Client: The target is transcription termination factor Rho from Desulfovibrionales, possibly just one domain of it.
Target sequence: MTAKELRELVIEKIPQITGASGMSKEELVAAIKDVFGIVEGEGAVSPYKKQITSMKKDMAGLREERLKASSRKEREILRKKINKLKKRSRRLARAV
Starting minibinder, the first template: SGREARRAIDEAIRDVRSSFASRSEKRMLIRHLRSMRAEEPPDPVSVELLILITRYPIPQAMRAALQ

Structure prediction before any mutation:
């Protein structure tokens, strides 16, 4: 892929990076890492970690609803929702 | 090395397939990853950049999946 093609993808997918049209490949890598907070040893919280935490909170709410559910059918529906979020959370955690 | 780059690209393809991105977005990203994988050798900076791009759009798909 050319630098132009990669730059266009950055502009489309990561609009938070201002001035990407004038950046080299190396500058874009550094800018994306800065946005993600992927600086080793600084304790920065990555955007994916915030989303994983939010998903875990949502799963806890679904588990609470399942405990309160009065029918097997309702519990099964909630169990499937919890499992779907678990899969997504694990996949997102692996991506970081 | 080219071997390491291809391994990293293969991992990124798996992550895109399991992501919350739309079907059309997944297809587009995988097409680019495969095209770069076929280069001899792929440019290491371009590989790193494309992999970062594929991982960053996940937050948008994640928000849609949680609504």
């Amino acid at each position: 892929m050319t630098a132009k093609e990669l730059r266009e993808l950055v502009i489309e997918k990561i609009p938070q990076i201002t001035g990407a049209s004038g950046m080299s490949k190396e500058e874009l890598v550094a800018a994306i890492k800065d946005v993600f907070g992927i600086v080793e040893g600084e304790g920065a919280v990555s955007p994916y970690k915030k989303q994983i935490t939010s998903m875990k909170k949502d799963m806890a709410g679904l588990r609470e609803e399942r405990l309160k559910a009065s029918s097997r059918k309702e519990r099964e529906i909630l169990r499937k929702k919890i499992n779907k979020l678990k899969k997504r959370s694990r996949r997102l955690a692996r991506a970081v | 090395s080219g071997r390491e780059a291809r391994r990293a690209i293969d991992e990124a393809i798996r992550d895109v397939r399991s992501s919350f991105a739309s079907r059309s977005e997944k297809r587009m990203l995988i097409r680019h990853l495969r095209s770069m994988r076929a280069e001899e050798p792929p440019d290491p900076v371009s590989v790193e950049l494309l992999i970062l791009i594929t991982r960053y759009p996940i937050p948008q798909a994640m928000r849609a999946a949680l609504q």
Every structure and every effect on binding discussed here is computed, not measured. Would Met28→Val, Ser46→Gly, Leu52→Val and Arg55→Trp, made together, tighten or loosen the predicted grip on the target?

Consultant: Loosen it, and by a wide margin in the predictions. In the template, the binder's Met28, on its second helix, packs against the target's Leu9. On the third helix, Leu52 rests on the target's Val29, Ile32 and Lys33, Ser46 hydrogen-bonds with its Lys25, and Arg55 only grazes Phe36 and Tyr48. The variant yields no pose reliable enough to show new contacts. Three of the swaps shrink a side chain that touches the target, which may cost packing, but the four effects can't be separated. The template stays.

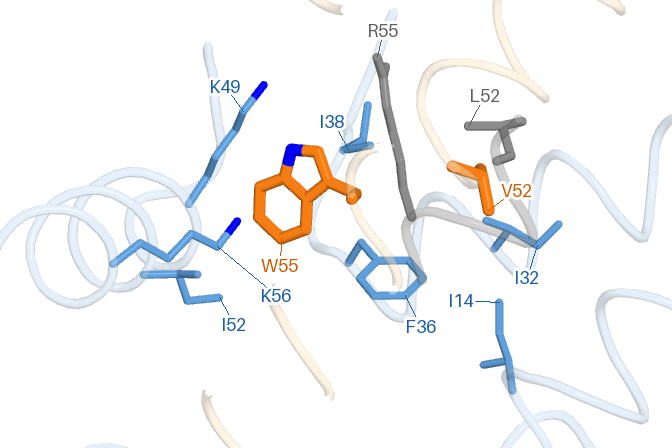
Arg55→Trp and Leu52→Val near the target's Ile32, Phe36 and Lys49, with the old side chains in gray, the new ones in orange and the target's residues in blue. Here and below, any dashes link polar atoms that lie close in one sampled model; only those that persist from model to model count as bonds in the text.

Client: Could Glu48→Val with Tyr56→Phe boost the binder's predicted affinity for the target?

Consultant: No, it likely reduces binding, and sharply. Both residues sit on the third helix. Glu48 packs on the target's Val29 and forms a salt bridge with its Lys33; Tyr56 packs on Ile14, Gln16, Val35 and Phe36 and hydrogen-bonds with Gln16. Again the variant's pose is too uncertain to read. Valine has no charge to offer Lys33, which may be part of the loss, though this pair alone can't say which swap matters more. The template is unchanged.

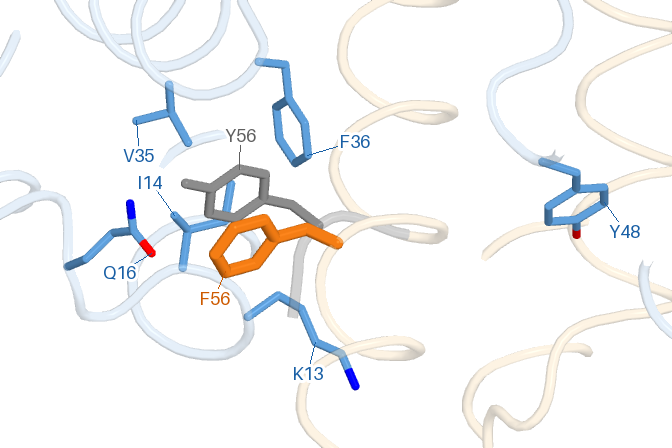
Tyr56→Phe beside the target's Ile14, Gln16, Val35 and Phe36.

Client: Kindly let me know what you would expect Gln60→Met to do to the strength of binding, if anything.

Consultant: Probably nothing; the prediction is about level. Position 60, on the third helix, has no lasting contact with the target either before or after the swap. The modelled pose does shift, and two neighbors lose a contact: Met62 comes away from the target's Leu92, and Leu66 from its Met55. Why that costs so little, the contacts don't explain. The swap isn't carried forward.

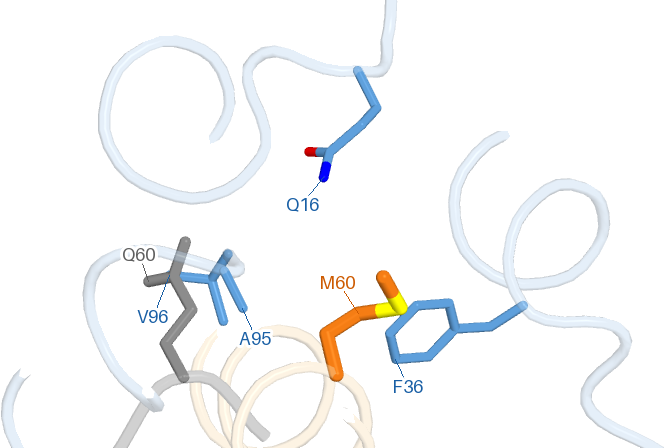
Gln60→Met, with the old binder laid onto the new pose, near the target's Gln16, Phe36, Ala95 and Val96.

Client: What is the net effect on predicted binding when the template is altered to give the Pro59→Lys variant?

Consultant: A net gain in predicted binding. Pro59, late in the third helix, only brushes the target's Tyr48. Lys59 forms a salt bridge with the target's Glu40, and as the pose shifts, the binder's Arg55 comes to pack on Phe36. A positive side chain near an acidic residue is a plausible reason for the gain, and since this swap is made alone, the credit is its own. Lys59 joins the template.

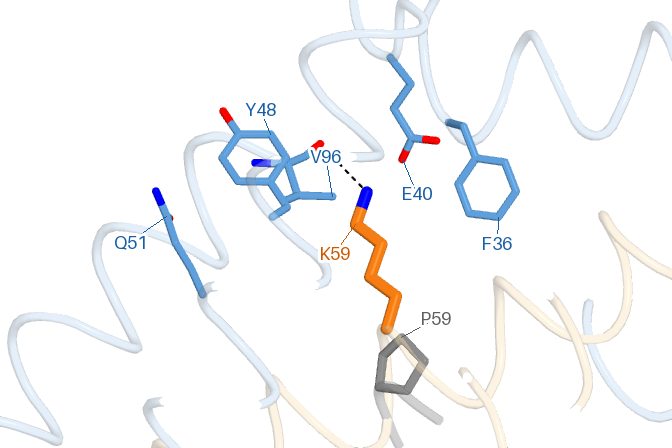
Pro59→Lys near the target's Phe36, Glu40 and Tyr48.

Client: Would Leu49→Tyr tighten or loosen the predicted grip?

Consultant: Loosen it, by a large margin in the predictions. Leu49, on the third helix, packs against the target's Leu6, Lys25, Leu28 and Val29, a mostly greasy setting. With tyrosine there, no trustworthy pose emerges. Tyrosine is bulkier and carries a polar hydroxyl, so it may simply not fit where leucine does. This is a single swap, so the predicted loss belongs to it. The template keeps Leu49.

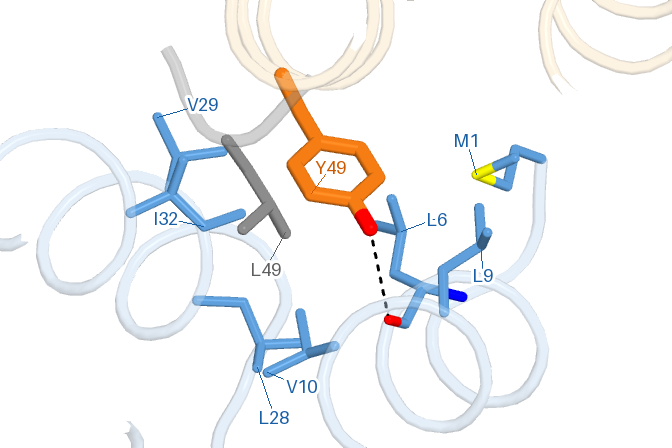
Leu49→Tyr among the target's Leu6, Leu28 and Val29.

Client: Could Ser18→Ala, Ser35→Arg, Met36→Ile and Met62→Ala together boost predicted affinity?

Consultant: Yes, the set likely boosts binding. Ser18, on the first helix, and Ser35, on the second, have no steady contact in the template. Ala18 now makes a hydrogen bond from its backbone to the target's Arg91, while Arg35 packs on Met1 and forms a salt bridge with Glu5. Ile36 still packs on Met1, as Met36 does. On the third helix, Met62 has no steady contact, and Ala62 just skims Tyr48, Leu92 and Ala95. The new charge pair at Glu5 may help, but nothing isolates it. All four swaps enter the template.

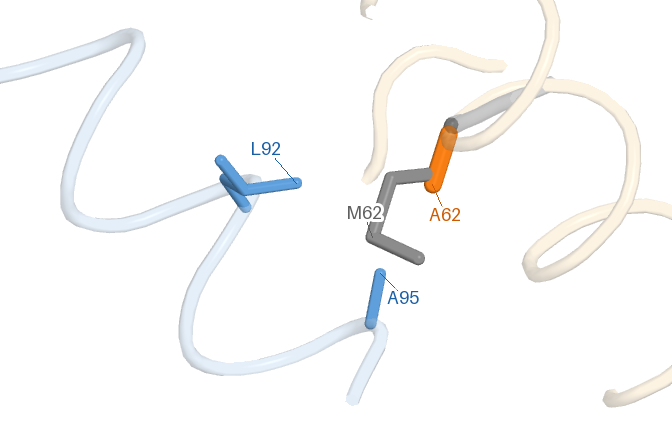
Met62→Ala, with the old binder laid onto the new pose, near the target's Leu92 and Ala95.

Client: What would you expect Glu25→Arg, Arg35→Gln, Asp43→Glu and Tyr56→Phe to do to the strength of binding?

Consultant: Probably weaken it, and severely. In the template, three of these residues hold salt bridges: Glu25, on the second helix, with the target's Lys13; Arg35 with Glu5; and Asp43, in a loop, with Lys25. Tyr56 now touches Lys13 as well as its earlier partners. The variant has no dependable pose. Glu25→Arg would set a positive charge near a lysine, a likely source of trouble, but four swaps share the blame. The template stands.

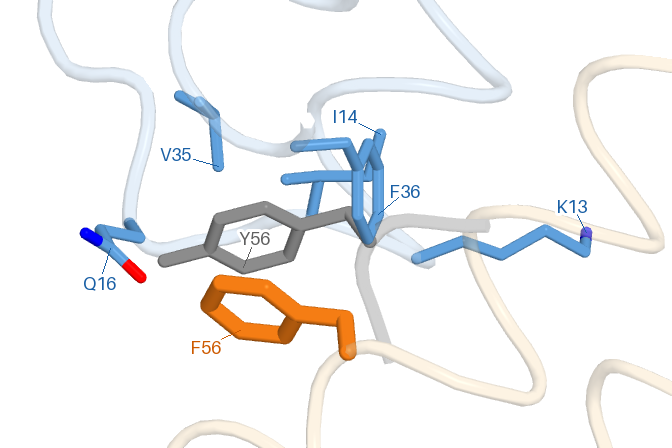
Tyr56→Phe beside the target's Lys13, Gln16 and Phe36, in the variant that also alters positions 25, 35 and 43.

Client: What is the net effect on predicted binding when the template takes His32→Asn and Tyr56→Phe?

Consultant: No net effect to speak of is predicted. His32, on the second helix, packs on the target's Met1 and Leu9; Asn32 keeps only Met1. Phe56 gives up the hydrogen bond with Gln16 and the contact with Lys13, yet still packs on Ile14, Gln16, Val35 and Phe36. Arg55 gains a salt bridge with Glu40. Phenylalanine keeps the aromatic ring, which may be why so much of the packing survives. Neither swap is adopted.

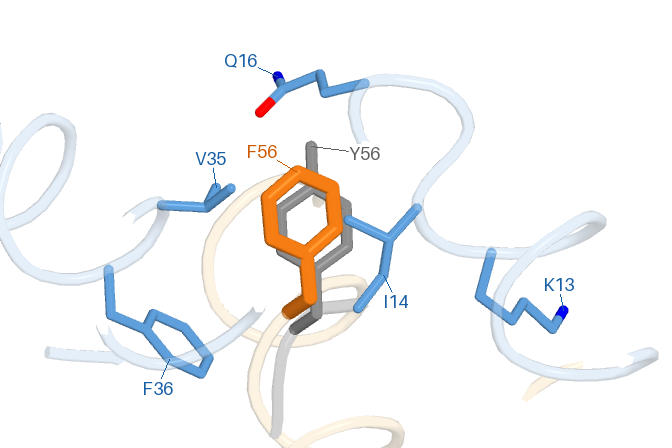
Tyr56→Phe beside the target's Ile14, Gln16, Val35 and Phe36, in the variant that also carries His32→Asn.

Client: Would Phe20→Tyr, Arg35→Ser, Tyr56→Phe and Lys59→Phe tighten or loosen the predicted grip?

Consultant: Loosen it, the predictions say, though less drastically than the worst variants so far. Phe20, in a loop, packs on the target's Arg91 and Leu92; Tyr20 packs on Arg88 instead. Ser35 loses both Met1 and the salt bridge with Glu5. Phe56 keeps most of its packing but not Val35 or the hydrogen bond. Phe59 trades Phe36 and the Glu40 salt bridge for Pro47 and Tyr48. Elsewhere, Leu66 gains Met55 and Leu52 loses Phe36. Two lost charge pairs may outweigh the new packing, but no single swap can be blamed. The template stays.

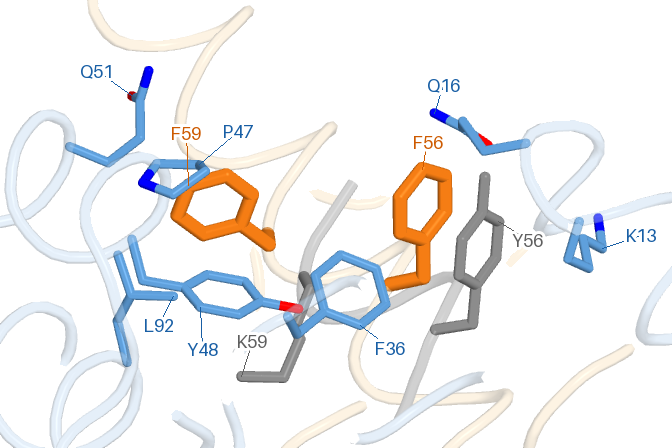
Tyr56→Phe and Lys59→Phe near the target's Phe36, Pro47 and Tyr48.

Client: Could Phe20→Ile, Glu25→Arg, Asp43→Ser and Tyr56→Arg boost predicted affinity?

Consultant: No, they likely reduce binding, and heavily. The template has Phe20 on Arg91 and Leu92, Glu25 paired with Lys13, Asp43 paired with Lys25, and Tyr56 packed around Phe36. No convincing pose remains to show what replaces them. The set strips two negative charges that face target lysines and adds two positive ones, a reasonable suspect for the loss, although the swaps can't be told apart. Nothing is carried forward.

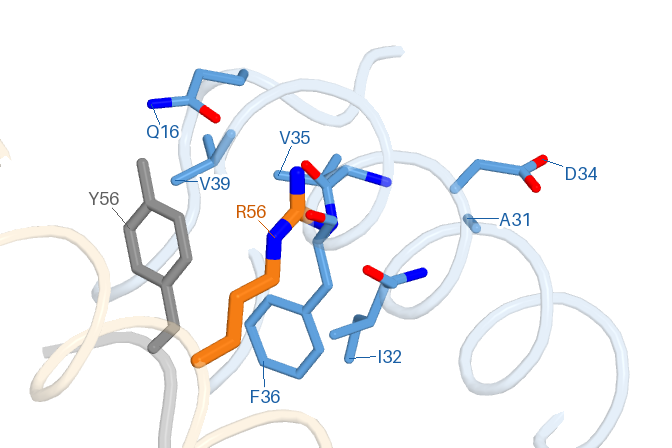
Tyr56→Arg, with the variant laid onto the earlier design's pose, near the target's Gln16, Val35 and Phe36.

Client: What would you expect Met28→Ser, Tyr56→Met, Ala65→Thr and Leu66→Met to do to the strength of binding?

Consultant: Probably weaken it, to a clear but not extreme degree. Met28 packs on the target's Lys13 in the current template, and Ser28 barely reaches it. Met56 holds on to Ile14 and Phe36 but loses Lys13, Val35 and Gln16. Near the end of the third helix, Leu66 packs on Tyr48, Gln51 and Leu92, whereas Met66 has only slight contact with Met55 and Arg88. Thr65 adds a backbone hydrogen bond to Arg88, where Ala65 has no steady contact. The lost packing probably outweighs that one gain. The template is unchanged.

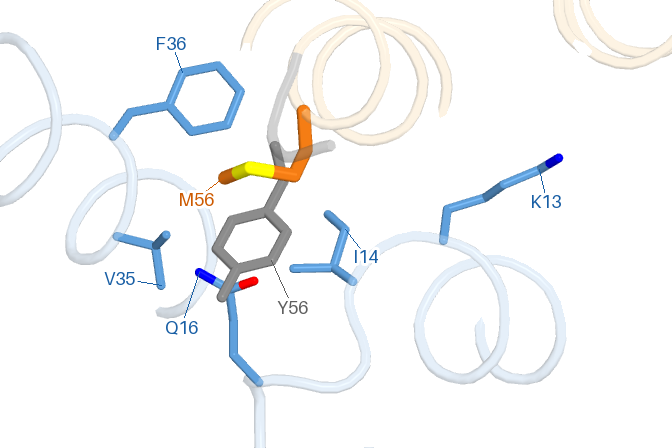
Tyr56→Met beside the target's Lys13, Ile14, Val35 and Phe36.

Client: What is the net effect on predicted binding of His32→Asn by itself?

Consultant: No net effect is predicted. Asn32 still packs on the target's Met1 but drops Leu9, and Tyr56 loses its packing on Gln16. Asparagine is smaller, which fits the shorter reach, and this spot seems to tolerate the change. The template keeps His32.

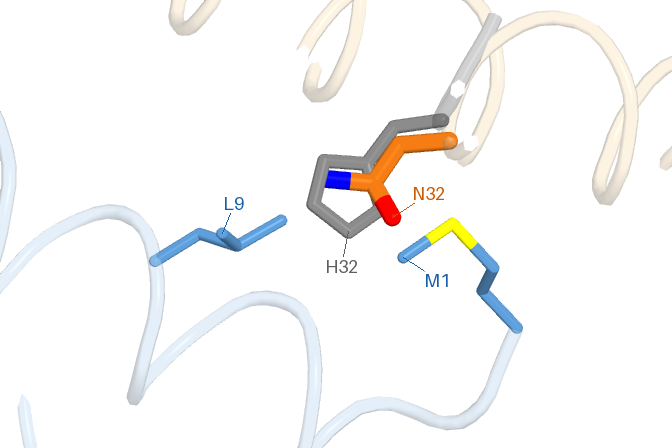
His32→Asn near the target's Met1 and Leu9.

Client: Would Phe20→Glu with Glu25→Tyr tighten or loosen the predicted grip?

Consultant: Loosen it, and greatly, by prediction. Glu20 has no steady contact, so the packing on Arg91 and Leu92 disappears. Tyr25 still packs on Lys13 but can't form the salt bridge that Glu25 does. The pose shifts too: Leu52 and Arg55 both come off Phe36, and Tyr56 comes off Gln16. Losing an aromatic anchor and a charge pair together may explain the drop, without showing which counts more. The template remains.

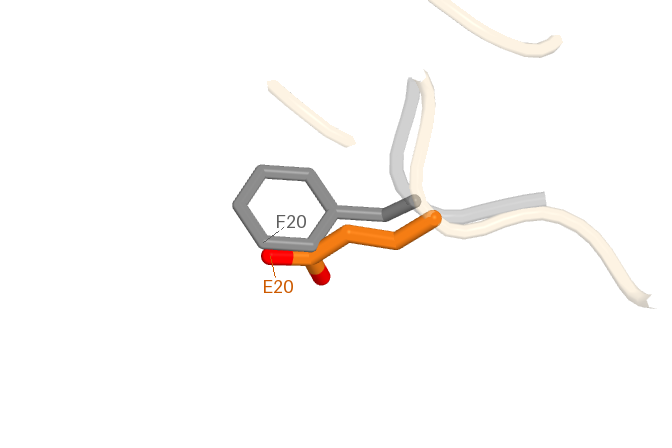
Phe20→Glu, with the old binder laid onto the new pose and no target residue close enough to be drawn.

Client: Could Glu48→Met with Ile53→Val boost predicted affinity?

Consultant: No, the pair likely reduces binding, again by a large margin. In the template, Glu48 packs on Val29 and pairs with Lys33, while Ile53, one of the third helix's greasy contacts, packs on Leu9, Val10 and Lys13. The variant's pose can't be relied on. Methionine offers Lys33 no charge, the same shortfall as valine in the earlier variant, though here too a second swap clouds the verdict. The template stays.

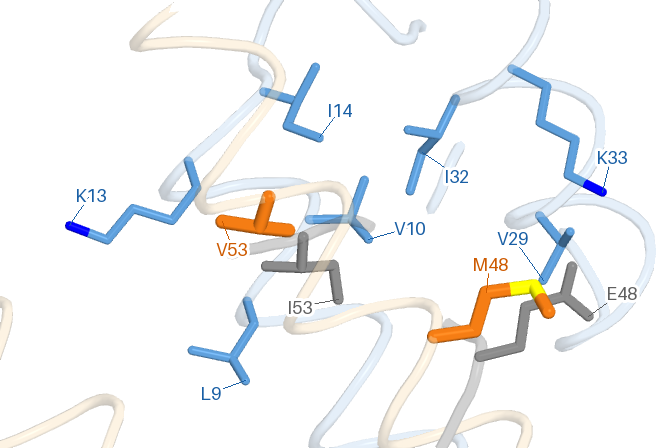
Ile53→Val and Glu48→Met, with the variant laid onto the earlier design's pose, near the target's Leu9, Val10, Val29 and Lys33.

Client: What would you expect Arg55→Lys with Pro57→Val to do to the strength of binding?

Consultant: Probably strengthen it. Lys55 packs on the target's Phe36 just as Arg55 does. Pro57 has no steady contact in the template, while Val57 packs on Lys13. Other contacts rearrange: Met28 moves from Lys13 to Leu9, Ile36 leaves Met1, and Ile53 leaves Lys13. With gains and losses mixed, the contacts only partly explain the result, and the two swaps can't be credited separately. Both enter the template.

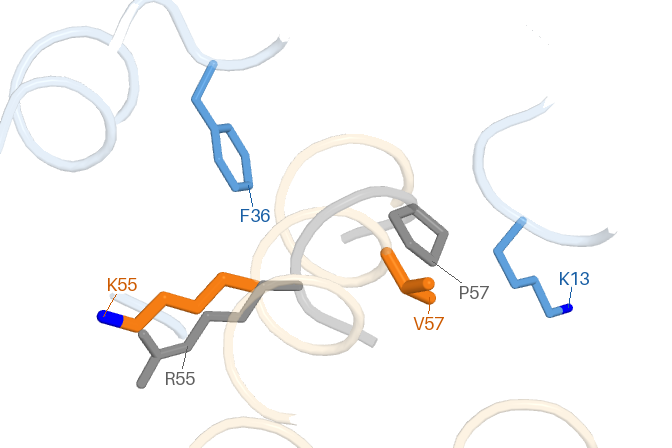
Arg55→Lys and Pro57→Val near the target's Lys13 and Phe36.

Client: What is the net effect on predicted binding when the template takes Phe20→Val, Arg35→Lys, Glu48→Arg and Leu66→Phe?

Consultant: A net loss in predicted binding, and a large one. Val20 barely touches Arg91. Lys35 keeps the salt bridge with Glu5. Arg48 still packs on Val29 but now sits near Lys33 with the same charge. Phe66 keeps Gln51, Met55 and Leu92 and adds Arg88. Ile36 regains Met1, and Lys59 gains Glu40 and Val96, while Leu52 loses Lys33. Repulsion at Lys33 is a likely contributor, but the swaps come as a group. The template stays as it is.

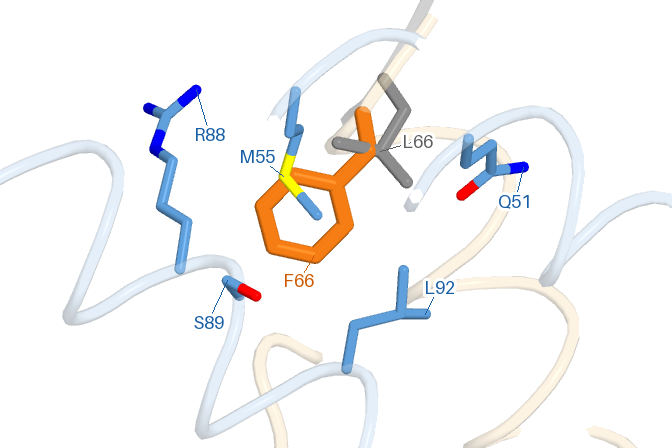
Leu66→Phe near the target's Gln51, Met55, Arg88 and Leu92.

Client: Which design ends up predicted best?

Consultant: The template carrying Ser18→Ala, Ser35→Arg, Met36→Ile, Arg55→Lys, Pro57→Val, Pro59→Lys and Met62→Ala. It is predicted to bind far better than the start.
Final sequence: SGREARRAIDEAIRDVRASFASRSEKRMLIRHLRRIRAEEPPDPVSVELLILITKYVIKQAARAALQ

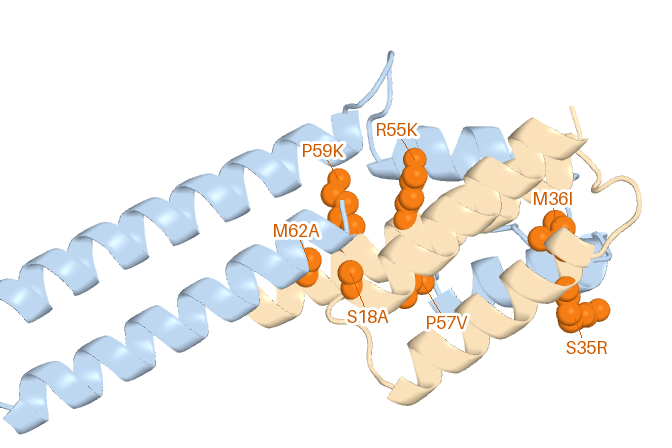
The whole final complex, with the target in pale blue, the binder in pale orange and the side chains that differ from the start as orange spheres.

Client: So what does this target want from a binder?

Consultant: The predictions favor a greasy third helix with charges placed at its edges. Leu49 is the clearest case, since tyrosine there fails on its own. Leu52, Ile53 and Leu66 also supply packing, and their replacements appear only in losing groups. Phe20 reaches Arg91 and Leu92, and none of its four substitutes is in a variant that holds level.

Negative side chains suit the target's lysines: Glu25 at Lys13, Asp43 at Lys25 and Glu48 at Lys33. Removing or reversing these charges always coincides with a large predicted loss, though never in isolation. Positive ones suit the acidic spots: position 35 faces Glu5, and Lys59, the one gain isolated to a single swap, can pair with Glu40, although in the final model it rests on Phe36 and Tyr48 instead.

Position 56 favors an aromatic ring. Phenylalanine holds level beside His32→Asn, while methionine and arginine occur only in losing groups. Positions 32 and 60 look forgiving. The things to avoid, then, are positive charges facing the lysines, a bulky polar ring at 49, and trading away the packing at 20.